Our starting design is an antibody Fv, and its target is a penicillin-insensitive murein endopeptidase from an unclassified Massilia, possibly just one domain of it. Every structure and binding effect we discuss comes from a prediction model, not from the laboratory.

The target: MLPQGYEGGGYYTYGTPDQGRSQYAHPRLMTLIGLVAEAWAAIDERKFGVGNISLADGVKHPDHATHRSGLEVDVRPVRKDGRRLPCSIHDAQYDREATTKLIALFRKNAALKVVLFNDLAIPHVTPAKGHHDHFHIQLLGAK

The starting design: VH: EVQLVESGGGLIQPGGSLRLSCAASGLTLEKYEISWVRQAPGKGLEWVSVLEVVDTTYYAGSVKGRFTISRDNSKNTLYLQMNSLRAEDTAVYYCARLKGPRGMDVWGQGTTVTVSS VL: DIQMTQSPSSLSASVGDRVTITCRASQSIGSYLNWYQQKPGKAPKLLIYAASKLQSGVPSRFSGSGSGTDFTLTISSLQPEDFATYYCQQLRYSSDITFGPGTKVDIK

This is the structural model for those sequences.
């Protein structure tokens, strides 16, 4: 569950959140979202949309337990109008300049394994099928 | 309590160089985007440059290649290095906090640059 | 390259008058239009952002409207402290910000 008490918050959540009370992202991902949201709120009044977060149940060894990474999140591109709506890189409302800056904030605040996104004008993204209306961030794995 | 204070203006000959400073108090410049805006005597406002928190810089076409924006985090100060100055660069120079589509919500009082032979 | 124009370039008005200032962009800027007030010898002050949203601390007699290319600033009942120059500003991109030429509002 994303933190409830974001102050001056720079993000909102979208999609079909898990309604279970035991849903948690990995602490490193939660920290990243919080740091980026705080930094974003200082430079832009628009909020960015955070969706599909992988669940973190904890990682245990030996390998008898099922686990989840909790190190992946989907983020909506920034809209020019700032509305809390879907946005494709093909939409007139797509704000490439702002989305580039938002991605750069994620990269500045954590070591990332990959950023999947289909706008190739943005540096350091990798295209992947279905990534025209969100960018996907994966942290480097737990050690 | 948030305050931006420009300094370093003065009289300079065409072709000369000058460095303006924008000192901040009540905010940490590293966390905000600060822009330079100028106003020639009796004229309107003209945007000059911005430094983003991700260190990307943008410049107006009229100053690109001649002016350089930078920041010294240890001094909480933004700079505008102005080279190859021209008479048309004569203006009051303001620094202002830029907040995306909201624009410029905090302004300094300005420093005057006069470029004259 | 987005060019901004304002109309009128100047006007004279009496306290209590309704004042309307217009701003036009050479191409669509959506709602990325701000209004600033500037008094002689002072820095500009943000009044309206996103075409119609009132900045904190700005009196409600100020309002903004418009989208696309045509925008209006309205002062519903002019006060003595409102005699100033008003600038519109497009900021569709932080890499390309343009101010309008200004509209001077003088006391009649």

Numbering runs sequentially along each chain. The heavy chain sits against the target's helix end at A42 and I43, the following loop through R46, and a second helix bearing K101 and K108. The light chain reaches target E45, R46, K80, D95 and E97. Each round modifies the best design so far, which we call the reference.

## Round 1

We begin with light S95H, at a serine that hydrogen-bonds to target E97. Once it is made, the binder is predicted to grip about as tightly as the reference.

Histidine rests against E97, while neighbouring light Y93 and S94 lose their hydrogen bonds to the target. The packing may offset those losses. We keep the serine.

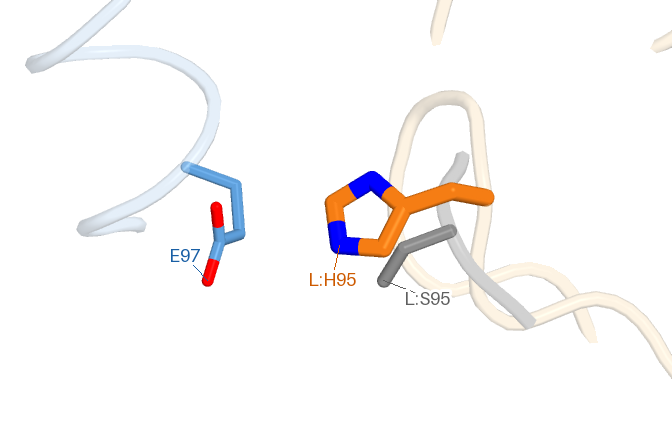
Light S95H beside target E97, with the old side chain gray, the new one orange and the target's residues blue. Each close-up shows one of several predicted models, with close polar atoms joined by dashes; the description keeps to bonds found in a majority of the models.

## Round 2

Next is heavy Y58L/R102G. The tyrosine grazes target E97, and the arginine forms a salt bridge with target E45. According to the prediction, this variant binds far worse.

The model cannot place it reliably. Glycine removes the side chain and may loosen the loop, but either replacement could be responsible.

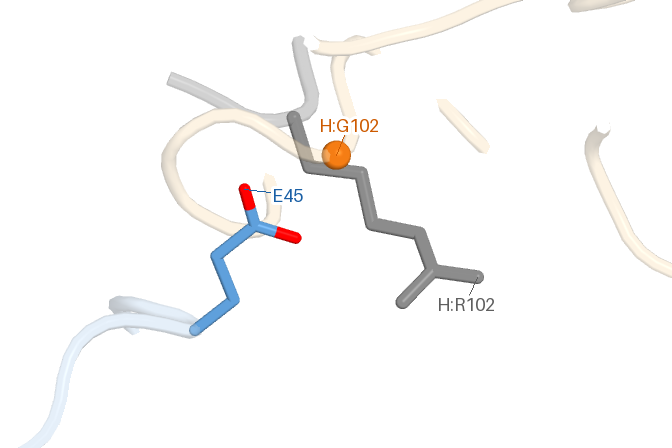
Heavy R102G near target E45, overlaid on the reference pose.

## Round 3

Heavy V54F/R102H changes that arginine along with a valine nestled against target K101, A104 and L105. The predicted verdict is a large regression.

No dependable pose emerges. Phenylalanine may be too bulky against the helix, though we cannot separate its effect from the histidine's.

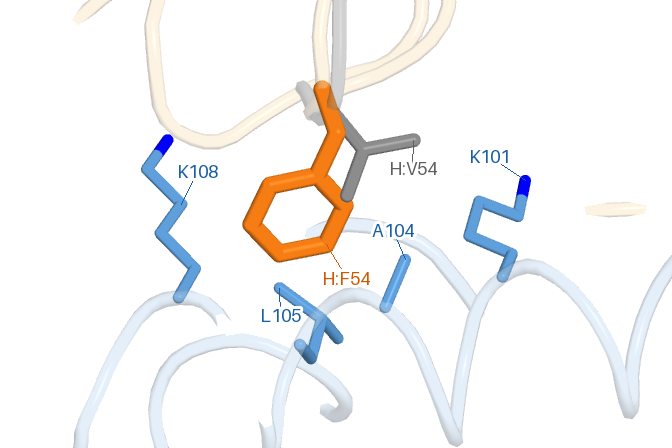
Heavy V54F by target K101, A104, L105 and K108, overlaid on the reference pose.

## Round 4

Heavy Y58S/R102P revisits the residues facing target E97 and E45. If we introduce it, we expect much looser binding.

The placement is again uncertain. Proline could distort the loop, and serine gives up an aromatic ring. The reference remains our starting design.

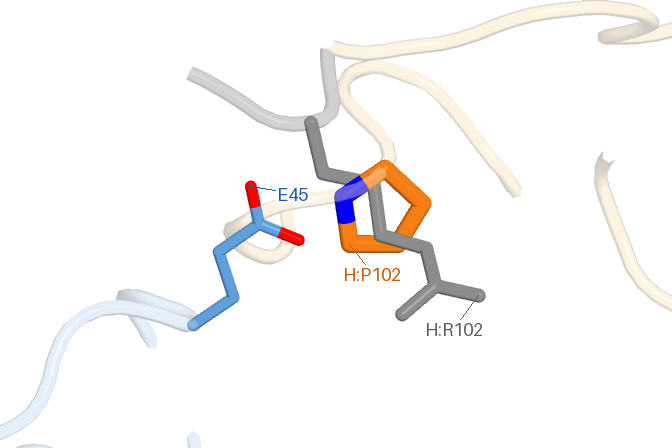
Heavy R102P near target E45, overlaid on the reference pose.

## Round 5

Now take light Y32N. This tyrosine hydrogen-bonds to target R46, D95 and the backbone of K80, and also leans on K80. Carrying the replacement, the binder is predicted to bind better, and it becomes the reference.

Yet asparagine only brushes K80, so the contacts do not explain the gain. Perhaps a large ring is awkward beside that lysine.

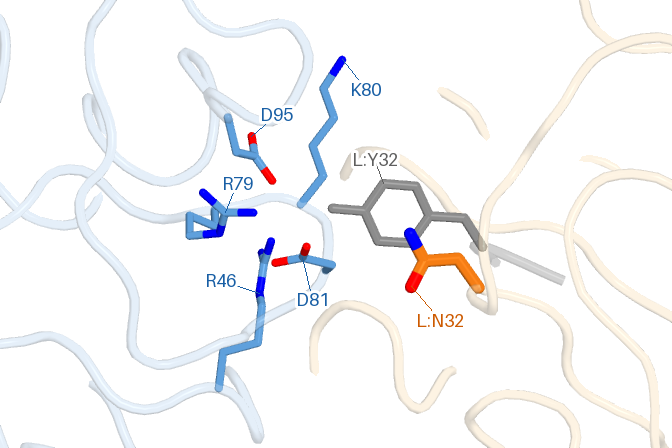
Light Y32N among target R46, R79, K80, D81 and D95.

## Round 6

Light S95D replaces the serine that still hydrogen-bonds to target E97. With this change, the modelled grip is far looser.

We have no trustworthy pose, but this lone replacement puts a negative charge near a glutamate, so repulsion is the likely reason. The serine stays.

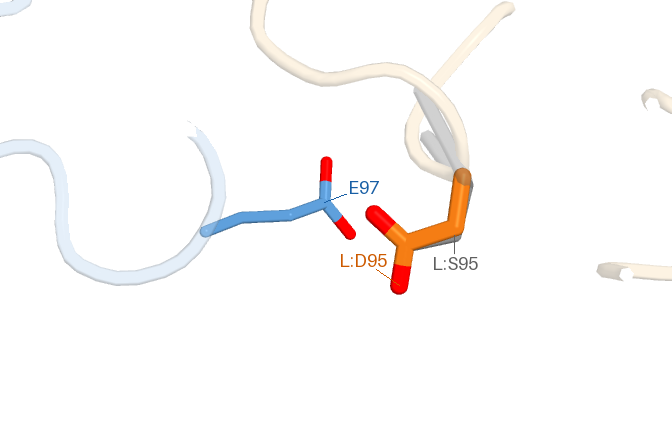
Light S95D near target E97, overlaid on the reference pose.

## Round 7

Heavy Y32H/R102K alters a ring resting on target A42 and the arginine paired with target E45. The prediction has it binding much like the reference, which we retain.

Histidine keeps the A42 contact and hydrogen-bonds to its backbone. Lysine lies against E45 without a salt bridge, suggesting that the bridge is dispensable or that histidine compensates.

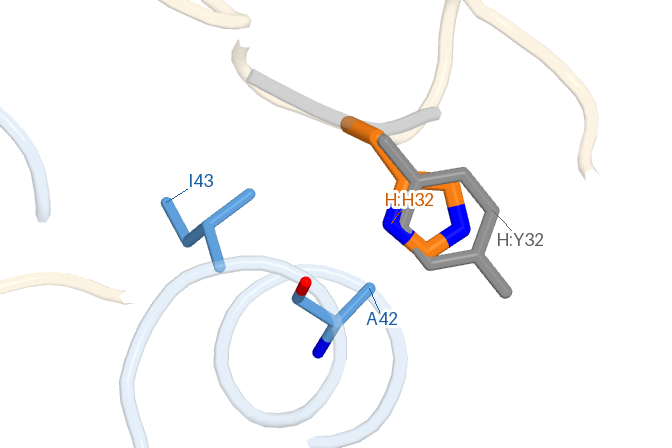
Heavy Y32H beside target A42 and I43.

## Round 8

Here we have heavy G100R/light Y93S. The glycine makes a backbone-to-backbone hydrogen bond with target I43. The tyrosine hydrogen-bonds to target K80 and lies against K80, D95 and E97. The computed result is an improvement, and both replacements go forward.

Heavy R100 bonds backbone to backbone with I43 and E45 and touches D44, despite approaching the positive target K101. Heavy K99 gains contact with E45, heavy P101 leaves target R46, and light S93 just grazes E97. Closer pairing with the acidic loop may help, but so may removing the tyrosine.

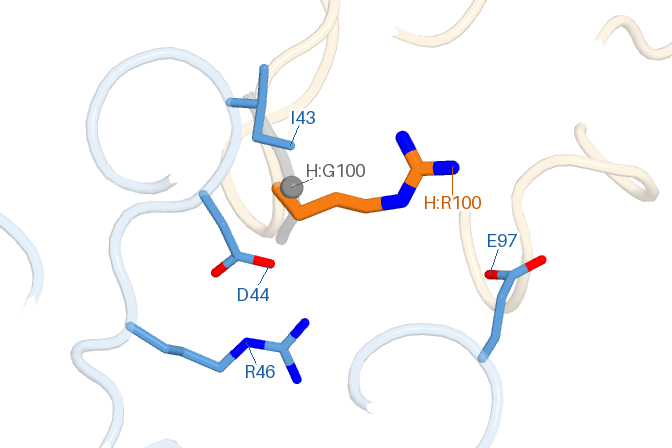
Heavy G100R with target I43, D44, R46 and E97.

## Round 9

Heavy V53Q/R100K changes that new arginine, backbone-bonded to target I43 and E45, and a valine that touches I43 and bonds through its backbone to target K108. If we introduce it, the model gives looser binding.

Glutamine adds contact with target A39 and L105 and a hydrogen bond to the A39 backbone. Lysine keeps the backbone bonds and pairs with target E97, and heavy K31 pairs with target E38. However, heavy V54 leaves target K101, and position 100 leaves D44. Burying a polar glutamine may cost more than the new contacts return. We keep neither replacement.

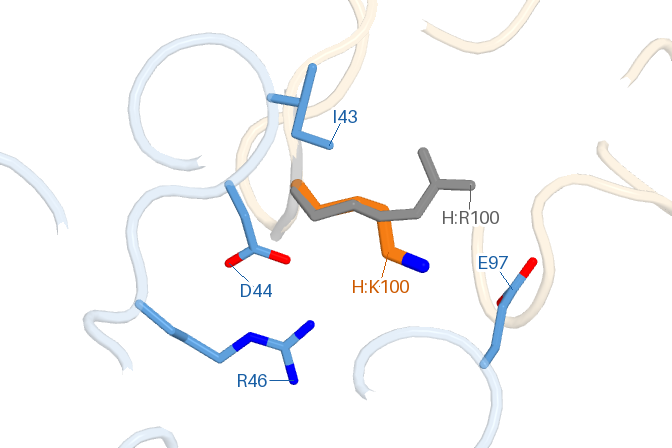
Heavy R100K with target I43, D44, R46 and E97.

## Round 10

Consider heavy K99D/light S93I. The lysine runs along target A42 to E45 and hydrogen-bonds to the A41 backbone, while the serine skims target E97. Carrying both replacements, the binder is expected to bind far worse.

Its position is unresolved. Aspartate beside target D44 and E45 is a plausible cause, although isoleucine may contribute.

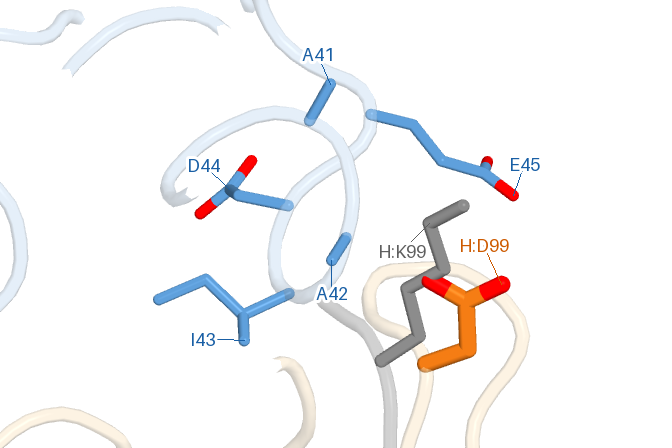
Heavy K99D along target A41 to E45, overlaid on the reference pose.

## Round 11

In heavy E33G/D55T, the glutamate touches target I43 and forms a salt bridge with target K101, while the aspartate has no lasting contact. Once these are replaced, the predicted grip is much looser.

Glycine hardly reaches I43, threonine hardly reaches K101, and heavy V53 loses its bond to target K108. Losing the salt bridge probably matters, though both replacements remove negative charge.

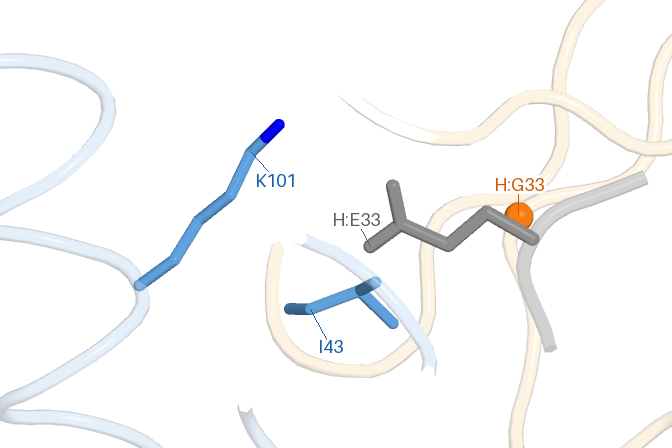
Heavy E33G beside target I43 and K101.

## Round 12

Heavy Y32W/E52T changes the ring on target A42 and another glutamate paired with target K101. According to the prediction, binding is far worse.

No pose is convincing. Depriving K101 of an acidic partner would fit the previous round, but tryptophan might also crowd A42.

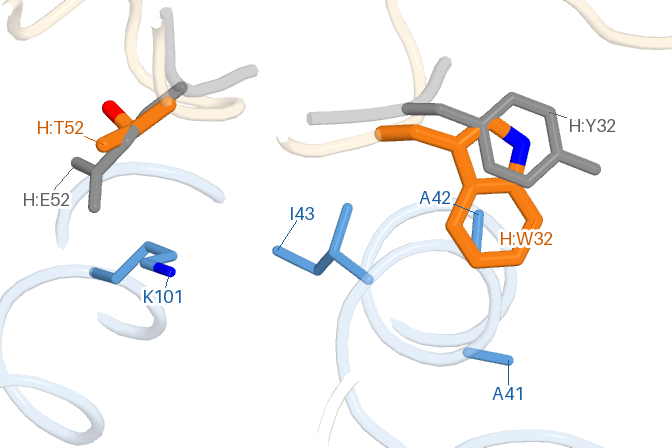
Heavy Y32W/E52T by target A41, A42, I43 and K101, overlaid on the reference pose.

## Round 13

Light S94K replaces a serine whose backbone hydrogen-bonds to target E97. The modelled outcome is a regression.

The backbone bond survives and heavy K31 pairs with target E38, but the new lysine forms no salt bridge with E97. These contacts leave the decline unexplained, and we keep the serine.

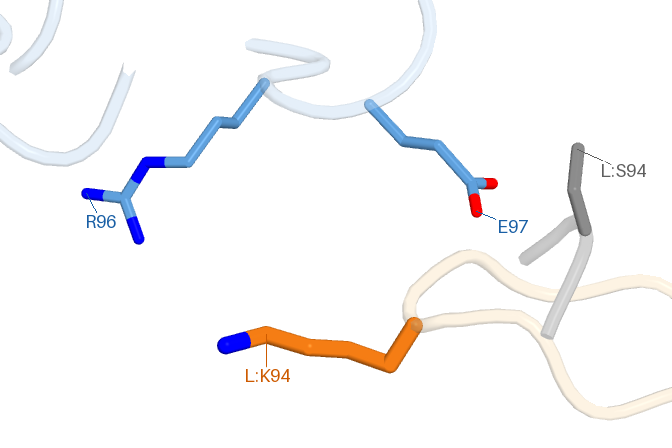
Light S94K near target R96 and E97, with the earlier binder overlaid on the new pose.

## Round 14

Heavy R102I/light S94D changes the arginine paired with target E45 and that same serine at target E97. If we introduce it, we expect steady binding, so the reference stands.

Isoleucine still rests on E45, again suggesting that packing can suffice. Aspartate keeps the backbone bond and pairs with target K101, but sits near the like-charged E97, which heavy Y58 now touches. Attraction and repulsion may roughly cancel.

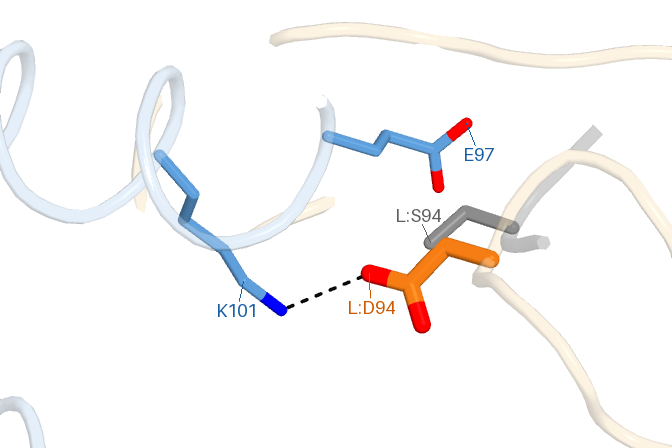
Light S94D with target E97 and K101.

## Round 15

We turn to heavy E33D/light S95R. The glutamate contacts target I43 and pairs with target K101, and the serine now only grazes target E97. Carrying these replacements, the binder is predicted to bind better, giving us a new reference.

The shorter acid keeps both the I43 contact and the salt bridge, and arginine lies against E97. Light S93 gains a hydrogen bond to E97, while heavy R100 pairs with target D95 and is no longer close to K101. Better charge matching is a likely reason, though neither replacement can be credited alone.

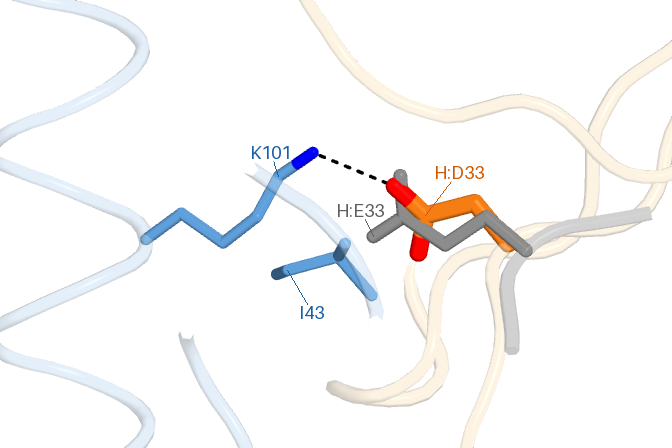
Heavy E33D beside target I43 and K101.

## Round 16

Light G30K/N32F changes residues that make no lasting contact with the target. Once both replacements are made, the predicted grip is looser, and we discard them.

Both new side chains press on target K80, bringing lysine next to lysine, and light R95 loses its packing on target E97. Repulsion or renewed bulk at position 32 could be responsible.

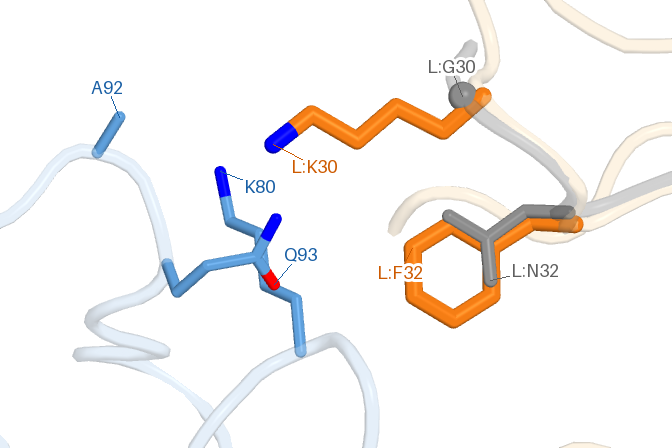
Light G30K/N32F near target K80, A92 and Q93.

## What the target wants

The best design comes from round 15 and carries heavy E33D/G100R and light Y32N/Y93S/S95R. It has a confidently modelled interface and is predicted to bind far better than the start.

Its sequence: VH: EVQLVESGGGLIQPGGSLRLSCAASGLTLEKYDISWVRQAPGKGLEWVSVLEVVDTTYYAGSVKGRFTISRDNSKNTLYLQMNSLRAEDTAVYYCARLKRPRGMDVWGQGTTVTVSS VL: DIQMTQSPSSLSASVGDRVTITCRASQSIGSNLNWYQQKPGKAPKLLIYAASKLQSGVPSRFSGSGSGTDFTLTISSLQPEDFATYYCQQLRSSRDITFGPGTKVDIK

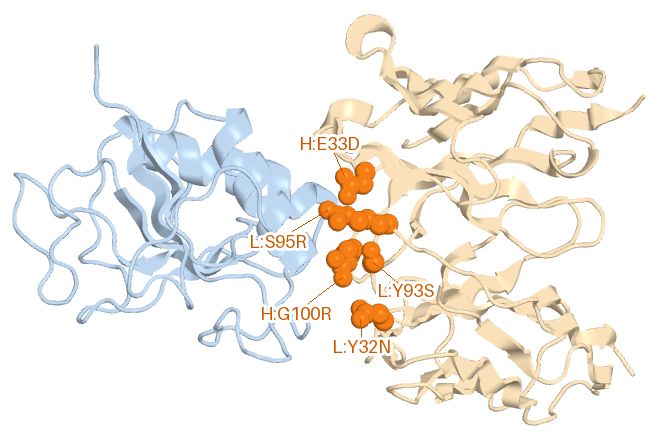
The whole final complex, with the target pale blue, the binder pale orange and the side chains that differ from the start as orange spheres.

The predictions favor acids at heavy 33 and 52 to meet target K101, compact valines at heavy 53 and 54 against target I43 and the K101 helix, and tyrosine or histidine at heavy 32 on target A42. Heavy K99 and R100 follow the target's A41 to E45 stretch, with R100 pairing backbones there and finally forming salt bridges to target D95 and E97. Heavy 102 appears to accept arginine, lysine or isoleucine against target E45. On the light chain, the favored arrangement is serines at 93 and 94 and arginine at 95 around target E97, with a small polar residue at 32.

The predictions argue against an acid at light 95 or lysine at light 94. On the weaker evidence of paired replacements, they also discourage removing the acids around target K101, making heavy 99 acidic, enlarging heavy 53 or 54, placing glycine, histidine or proline at heavy 102, and crowding target K80 with bulk or positive charge.